# Nanobody variants against a PemK/MazF family toxin

The target is a type II toxin-antitoxin system PemK/MazF family toxin.

Target sequence: MRRGEIWWADLPAPAGRRPVVVLSRNEAYVIRQLVTVAPVTTRIRRIPTEVSLGSDDGLPKACVVSLDTITTIPRQSLTQPIGPLSTEKLAEVERALRFALDQRGPGL

Starting nanobody, numbered sequentially along the chain: QLQLQESGPGLVKPSETLSLTCTVSGGSIPLNKHFWGWIRQPPGKGLEWIGHINPGGMMMYNPSLENRVTISVDTSKNQFSLKLSSVTAADTAVYYCARADFWKPSWSHRGQGTLVTVSS

This is the structural model for those sequences.
């Protein structure tokens, strides 16, 4: 698995089994047995920490990845790959993640 | 009613390529809301996911098999196919083609399965 891939994952309750976007860098996957992920959901709030996903991302309906609810899970909790994000979509995810973690970055 | 049917040779020699075709009726591929895939069950073991076509039409493979597996689609015949190269006795299994819904990610809609034996 690589950063920017969408996978089916078994998350702890109450989230449970759902798609996730992998956020950890590729080097971390080789060395560590943990991955950091953001959940995919159809509950769309239309806030800056959400990025829209759909058929171009290998998903059958409109949904979002939520960058304000990231979590770290065992690597084996990723069960099946769904598909990679495009370079453009991954850039949107990275911007949303930075927004979620540092709203007061340089010049703000 | 959706139906899936596997077809192909039941006996394959070691080092050769296993080739199966899934014919789909009652639905269309690769469209809209589903994953279309291949799974197998070796004798006395659980089900193993081989690979699938995602709703966007991209082929995704089990990392343990990805250098030997190819899935292809012929939308004009409403069929998708599996090729597994360089087979060994470990590839002997019942092979199923199947559909999975996104929010119910189980391979609940399956064909009857076809036994493929790898033997010299």
């Amino acid at each position: 698995m690589r950063r920017g891939e969408i996978w089916w994952a078994d998350l702890p309750a109450p989230a449970g089994r759902r798609p996730v976007v992998v956020l950890s860098r590729n080097e971390a996957y080789v060395i560590r047995q943990l991955v950091t992920v953001a959940p995919v959901t159809t509950r769309i709030r239309r806030i800056p920490t959400e990025v829209s996903l759909g058929s171009d991302d290998g998903l059958p309906k409109a949904c979002v990845v939520s960058l304000d609810t990231i979590t770290t899970i065992p690597r084996q909790s990723l069960t099946q790959p769904i598909g990679p994000l495009s370079t453009e979509k991954l850039a949107e995810v990275e911007r949303a993640l930075r927004f979620a973690l540092d709203q007061r970055g340089p010049g703000l | 009613q959706l139906q899936l049917q596997e077809s192909g040779p039941g006996l394959v020699k070691p080092s050769e390529t296993l080739s199966l075709t899934c014919t789909v009726s009652g639905g269309s591929i690769p469209l809209n809301k589903h994953f279309w895939g291949w799974i197998r069950q070796p004798p006395g073991k659980g089900l193993e996911w081989i690979g699938h076509i995602n709703p966007g039409g991209m082929m995704m493979y089990n990392p343990s098999l990805e250098n030997r597996v190819t899935i292809s689609v012929d939308t004009s015949k409403n069929q998708f196919s599996l090729k597994l190269s360089s087979v060994t006795a470990a590839d002997t299994a019942v092979y199923y083609c199947a559909r999975a819904d996104f929010w119910k990610p189980s391979w609940s809609h399956r064909g009857q399965g076809t036994l493929v034996t790898v033997s010299s």

All structures and binding effects here are predicted by computation, not measured.

## Round 1: M to I at position 60

In the binder's CDR2, M60 rests on target P81 and G83. The swap gives a better predicted binder, which becomes the parent. I60 keeps both contacts, so its shorter, branched side chain may cover the same surface with less flexibility.

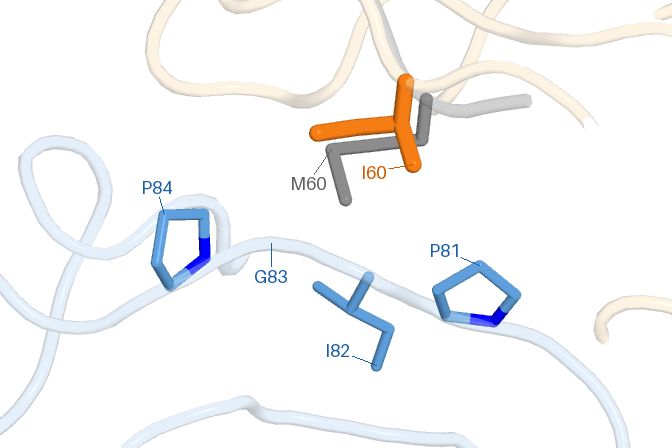
M (gray) to I (orange) at position 60, with target P81, I82, G83 and P84 (blue). Dashes in these pictures mark polar contacts in a single prediction; the text goes by what most predictions agree on, which may be fewer bonds.

## Round 2: P to M at position 55, I to M at position 60

Binder P55, also in CDR2, lies against target G58, L59 and P60; binder I60 meets target P81 and G83. This pair makes a poorer predicted binder. M55 loses target L59, while M60 additionally reaches target E5, W7 and P84. The wider reach apparently cannot offset losing proline and undoing round 1.

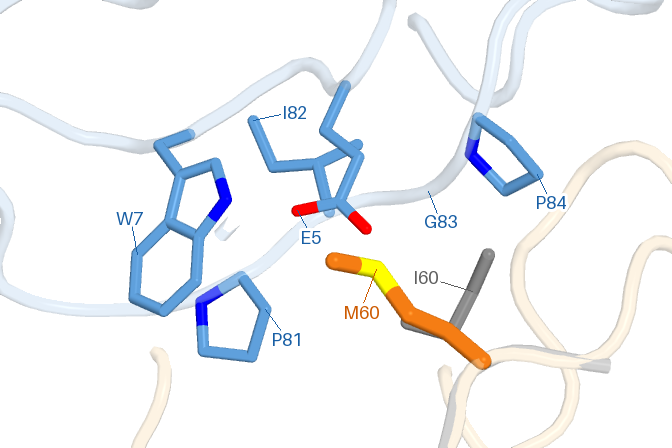
I to M at position 60, parent overlaid on the variant's pose, with target E5, W7 and P81 to P84.

## Round 3: H to Y at position 34

Binder H34 in CDR1 only grazes target P60. Predicted binding is essentially unchanged, and the parent stays. Y34 finds no lasting contact, suggesting this side chain contributes little.

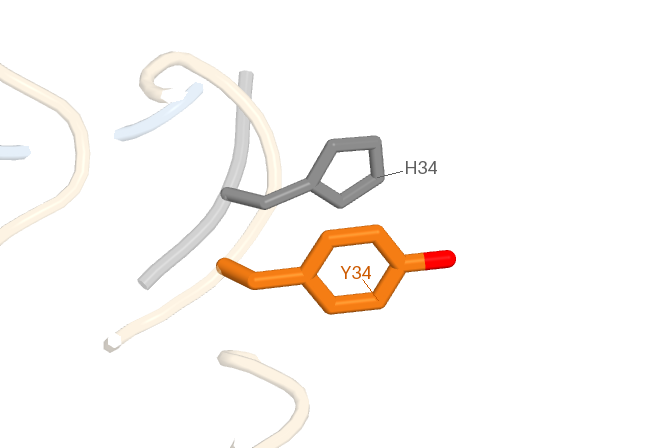
H to Y at position 34, with no target residue near enough to draw.

## Round 4: H to Y at position 34, F to N at position 35

Beside the peripheral H34, binder F35 contacts target W8, P60 and I82. The variant is a far poorer predicted binder and cannot be placed reliably on the target. Since Y34 alone is neutral, the likely cause is trading a hydrophobic ring for a small polar amide.

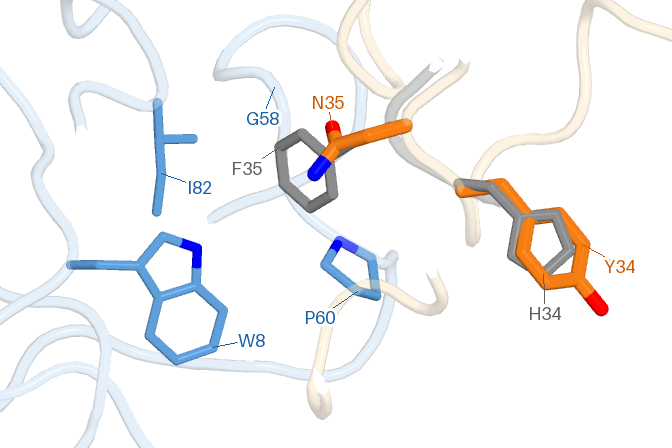
H to Y at position 34 and F to N at position 35, with target W8, G58, P60 and I82.

## Round 5: H to Y at position 34, K to N at position 104

Binder H34 skims target P60, and K104 in CDR3 has no stable contact. A better predicted binder results, and both swaps carry forward. Y34 stays clear of the target, while N104 brushes target R17. Given round 3, position 104 probably supplies the gain, perhaps by removing a positive charge near that arginine.

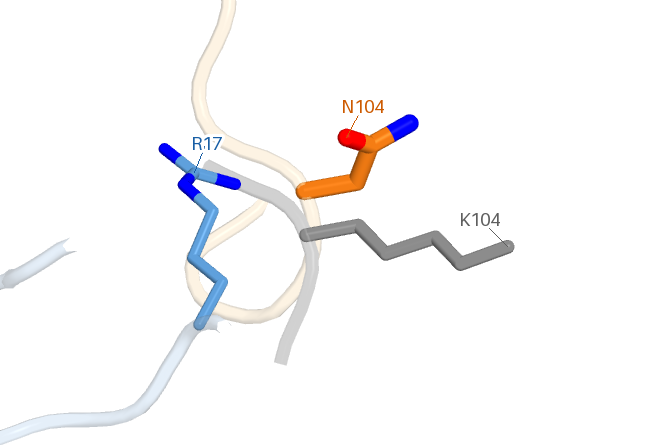
K to N at position 104, with target R17.

## Round 6: G to F at position 56, W to Y at position 103

Binder G56 lightly touches target S55 and G58; W103 in CDR3 covers target W8, P60 and K61. Together the swaps yield a much poorer predicted binder, with no dependable pose. Crowding at 56 or a smaller ring at 103 could be responsible.

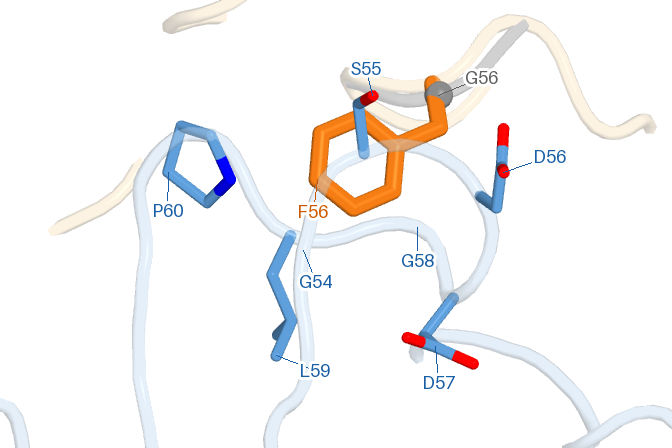
G to F at position 56, overlaid on the parent's pose, with target G54 to P60.

## Round 7: P to V at position 55

Binder P55 sits against target G58 and P60. With valine, the design is a far poorer predicted binder. Both contacts persist, so they do not explain the drop. Proline's ring may hold CDR2 in a useful shape.

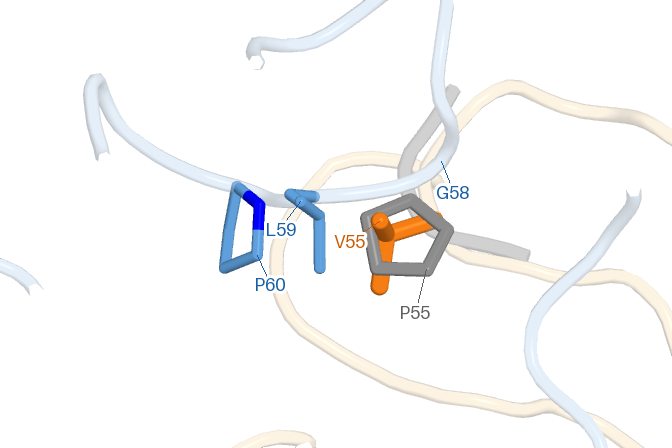
P to V at position 55, with target G58, L59 and P60.

## Round 8: I to L at position 60

In this parent, I60 touches target G83. Leucine makes a much poorer predicted binder, despite also reaching target P81 and I82. The two side chains are isomers, so shape probably matters here more than hydrophobicity alone.

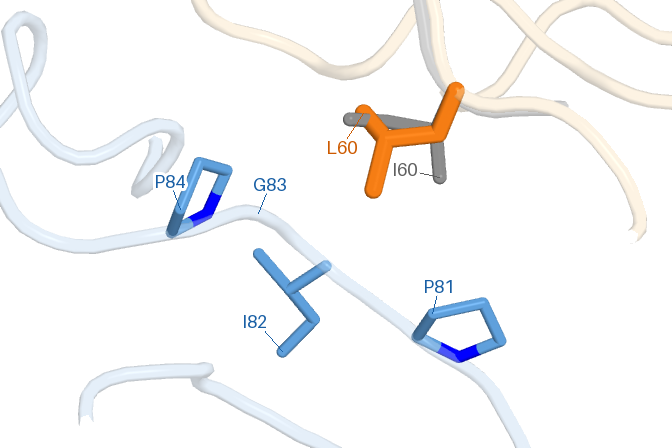
I to L at position 60, with target P81 to P84.

## Round 9: W to D at position 103, P to H at position 105

In CDR3, W103 contacts target W8, P60 and K61, and binder P105 contacts target W8, R17 and Q80. The result is a poorer predicted binder. D103 forms a salt bridge with target K61, and H105 keeps only target W8. The charge pair seemingly fails to repay the lost packing.

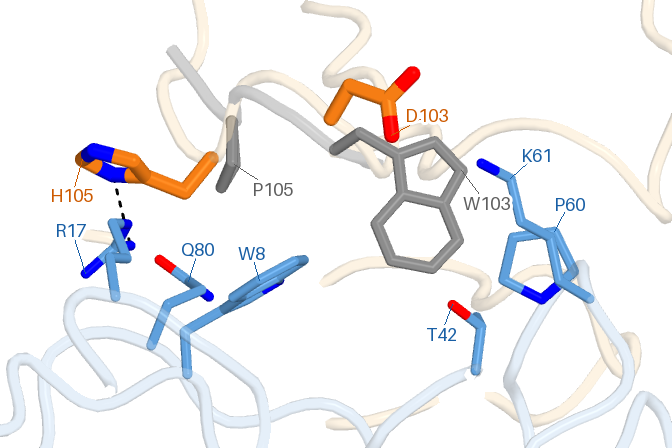
W to D at position 103 and P to H at position 105, with target W8, R17, P60, K61 and Q80.

## Round 10: N to T at position 54, F to W at position 102

Binder N54 touches target G58 and hydrogen-bonds to the target's I82 backbone. F102 in CDR3 nestles among target W8, L59, P60 and I82. This variant is a far poorer predicted binder. T54 lacks the hydrogen bond, and W102 shifts toward target P19, T42 and C63. Either change could be costly.

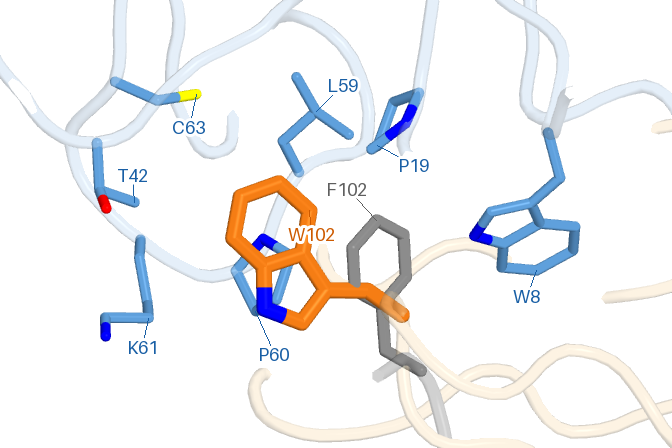
F to W at position 102, with target W8, P19, T42, L59 to K61 and C63.

## Round 11: P to Q at position 105

Binder P105 leans on target W8, R17 and Q80. Glutamine leaves a poorer predicted binder. It hydrogen-bonds to target R17 but loses Q80, and binder F102 stops packing against target W8 and I82. The longer side chain may unsettle CDR3.

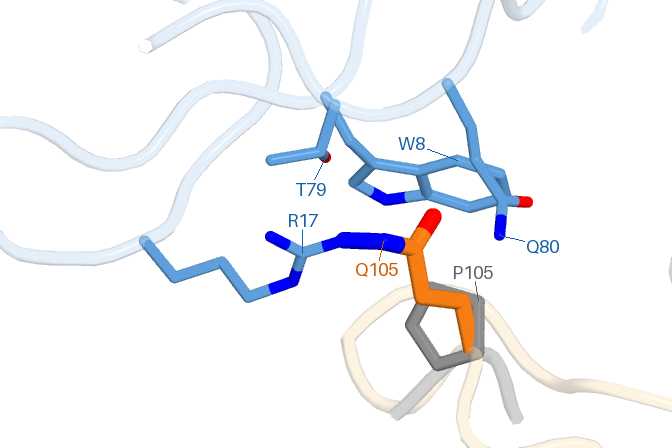
P to Q at position 105, with target W8, R17, T79 and Q80.

## Round 12: F to Y at position 35, I to Y at position 60

Binder F35 now meets target Q80 and I82, and binder I60 meets target G83. The two tyrosines produce a much poorer predicted binder. Y35 exchanges its packing for a hydrogen bond to the target's G58 backbone, while Y60 spreads across target P81 to P84. The added bulk may disturb the fit along this strand.

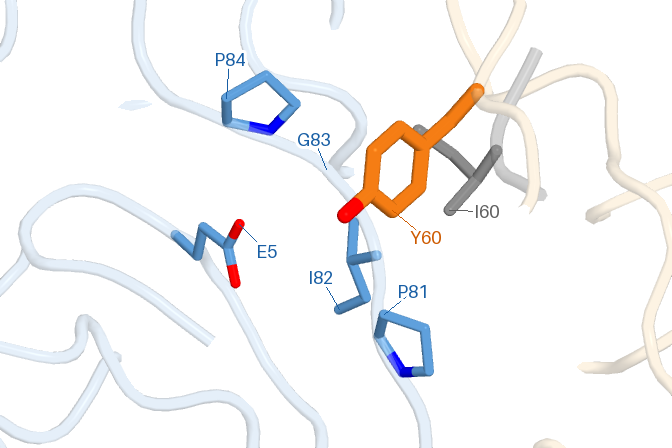
I to Y at position 60, with target E5 and P81 to P84.

## Round 13: F to Y at position 35, I to V at position 60

Again, binder F35 starts on target Q80 and I82, and binder I60 on target G83. The outcome is a poorer predicted binder. Y35 bonds to the target's G58 backbone and contacts its W8, P60 and I82; V60 touches only target P81. The milder loss than in round 12 suggests valine suits position 60 better than tyrosine.

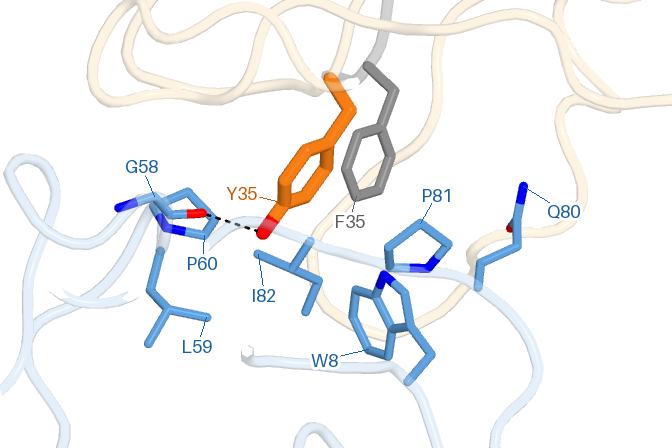
F to Y at position 35, with target W8, G58, P60 and I82.

## Round 14: N to Q at position 54, W to Y at position 103

Binder N54 bonds to the target's I82 backbone, while binder W103 lies over target W8, P60 and K61. A far poorer predicted binder emerges, without a trustworthy pose. Glutamine may be too long for that bond, but Y103, shared with round 6, is also suspect.

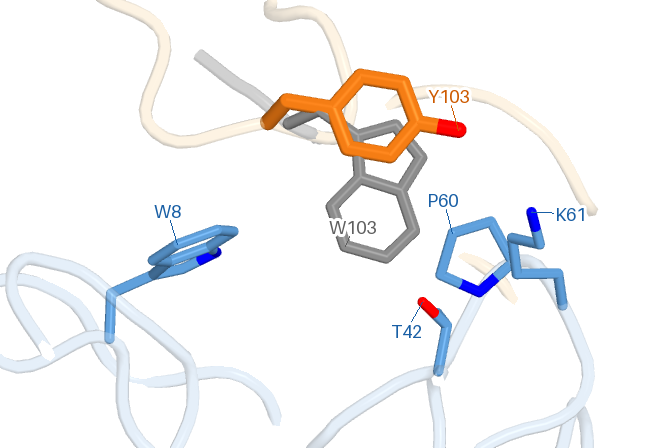
W to Y at position 103, overlaid on the parent's pose, with target W8, T42, P60 and K61.

## Round 15: W to F at position 103, P to L at position 105

Between them, binder W103 and P105 cover target W8, R17, P60, K61 and Q80. Replacing both gives a poorer predicted binder. F103 retains only target K61, L105 loses target R17, and binder F102 loses its backbone hydrogen bond to target W8. Hydrophobicity alone seems insufficient to seat this loop.

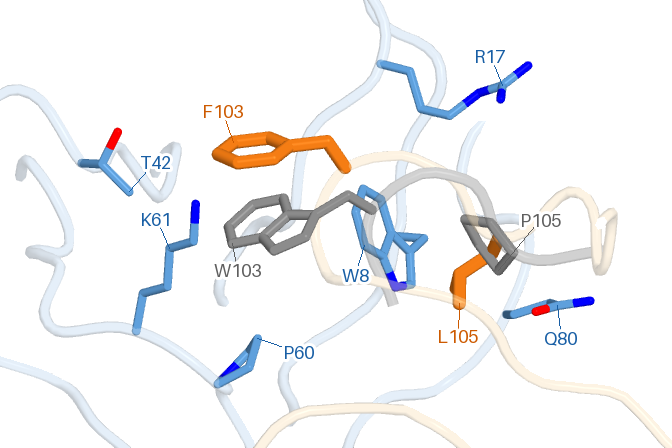
W to F at position 103 and P to L at position 105, with target W8, R17, P60, K61 and Q80.

## Round 16: G to N at position 56, P to G at position 105

Binder G56 grazes target S55 and G58; binder P105 rests on target W8, R17 and Q80. The variant is a better predicted binder and becomes the parent. N56 hydrogen-bonds to the target's D56 backbone and contacts its G58, while G105 only skims target W8 and Q80. The new bond, a freer CDR3 or both may help.

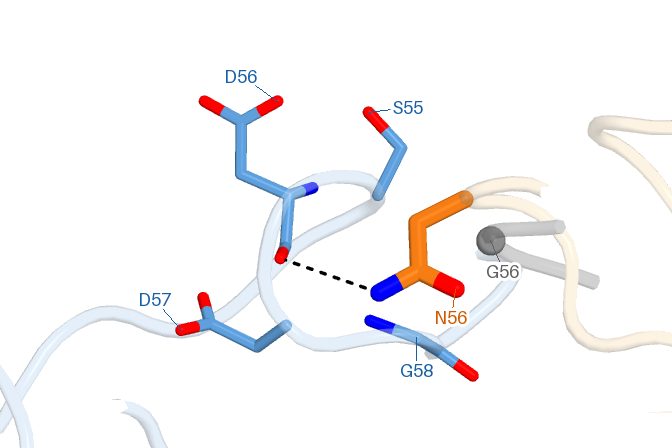
G to N at position 56, with target S55 to G58.

## Round 17: K to G at position 33, G to P at position 105

Binder K33 in CDR1 brushes target P60, as binder G105 does target W8 and Q80. These swaps make a much poorer predicted binder. G33 remains marginal; P105 presses on target W8 and R17, and binder A100 loses target W8. Proline may restrict how CDR3 settles, though glycine could also loosen CDR1.

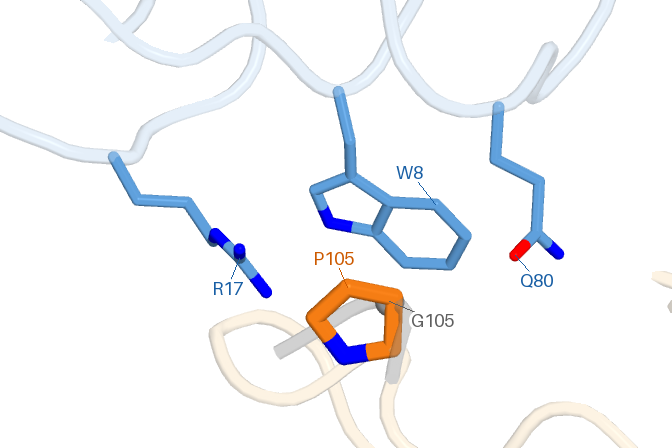
G to P at position 105, with target W8, R17 and Q80.

## Round 18: I to M at position 60, G to P at position 105

Binder I60 contacts target G83, and binder G105 lightly meets target W8 and Q80. Restoring both starting residues yields a far poorer predicted binder. M60 adds target P81 and I82, and P105 contacts target W8 and R17. However, binder H52 loses its bond to the target's I82 backbone, and binder A100 again leaves target W8, so both loops may fit less well.

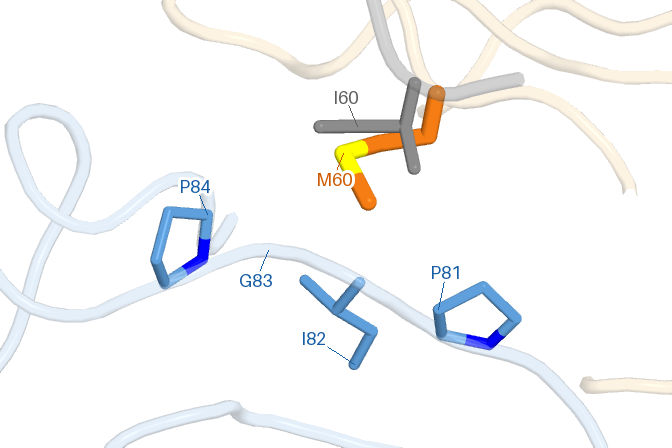
I to M at position 60, with target P81 to P84.

## The final design and what the target favors

The best design comes from round 16 and is a far better predicted binder than the start. It carries Y34, N56, I60, N104 and G105.

Final sequence: QLQLQESGPGLVKPSETLSLTCTVSGGSIPLNKYFWGWIRQPPGKGLEWIGHINPNGMMIYNPSLENRVTISVDTSKNQFSLKLSSVTAADTAVYYCARADFWNGSWSHRGQGTLVTVSS

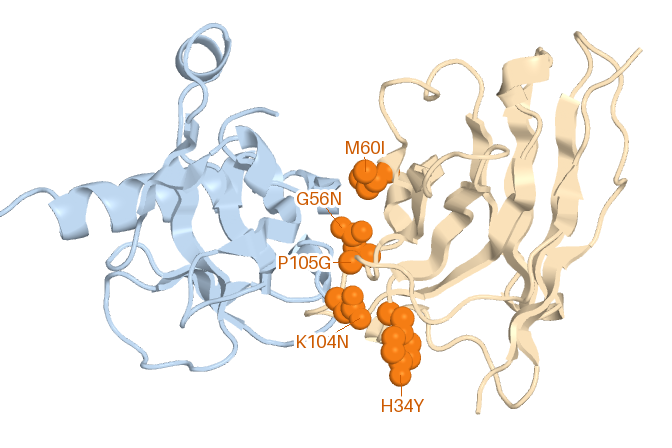
The final complex, with the target pale blue, the binder pale orange and side chains changed from the start as orange spheres.

The predictions favor an aromatic core. Binder F35 lies on target W8, P60 and I82; binder F102 sits among target P19, V40, L59 and C63; and binder W103 covers target R18, P19 and T42. Every variant replacing one of these rings fares worse, though each includes a second swap.

In CDR2, they favor rigid P55, branched I60, and short amides at 54 and 56 that bond to the target backbone. In CDR3, they favor uncharged N104 and small G105, the latter introduced together with N56.

They disfavor valine at 55, leucine or methionine at 60, asparagine at 35 and glutamine at 105. Extra contacts alone are a poor guide, since side chains that touch more of this target can still lower predicted binding.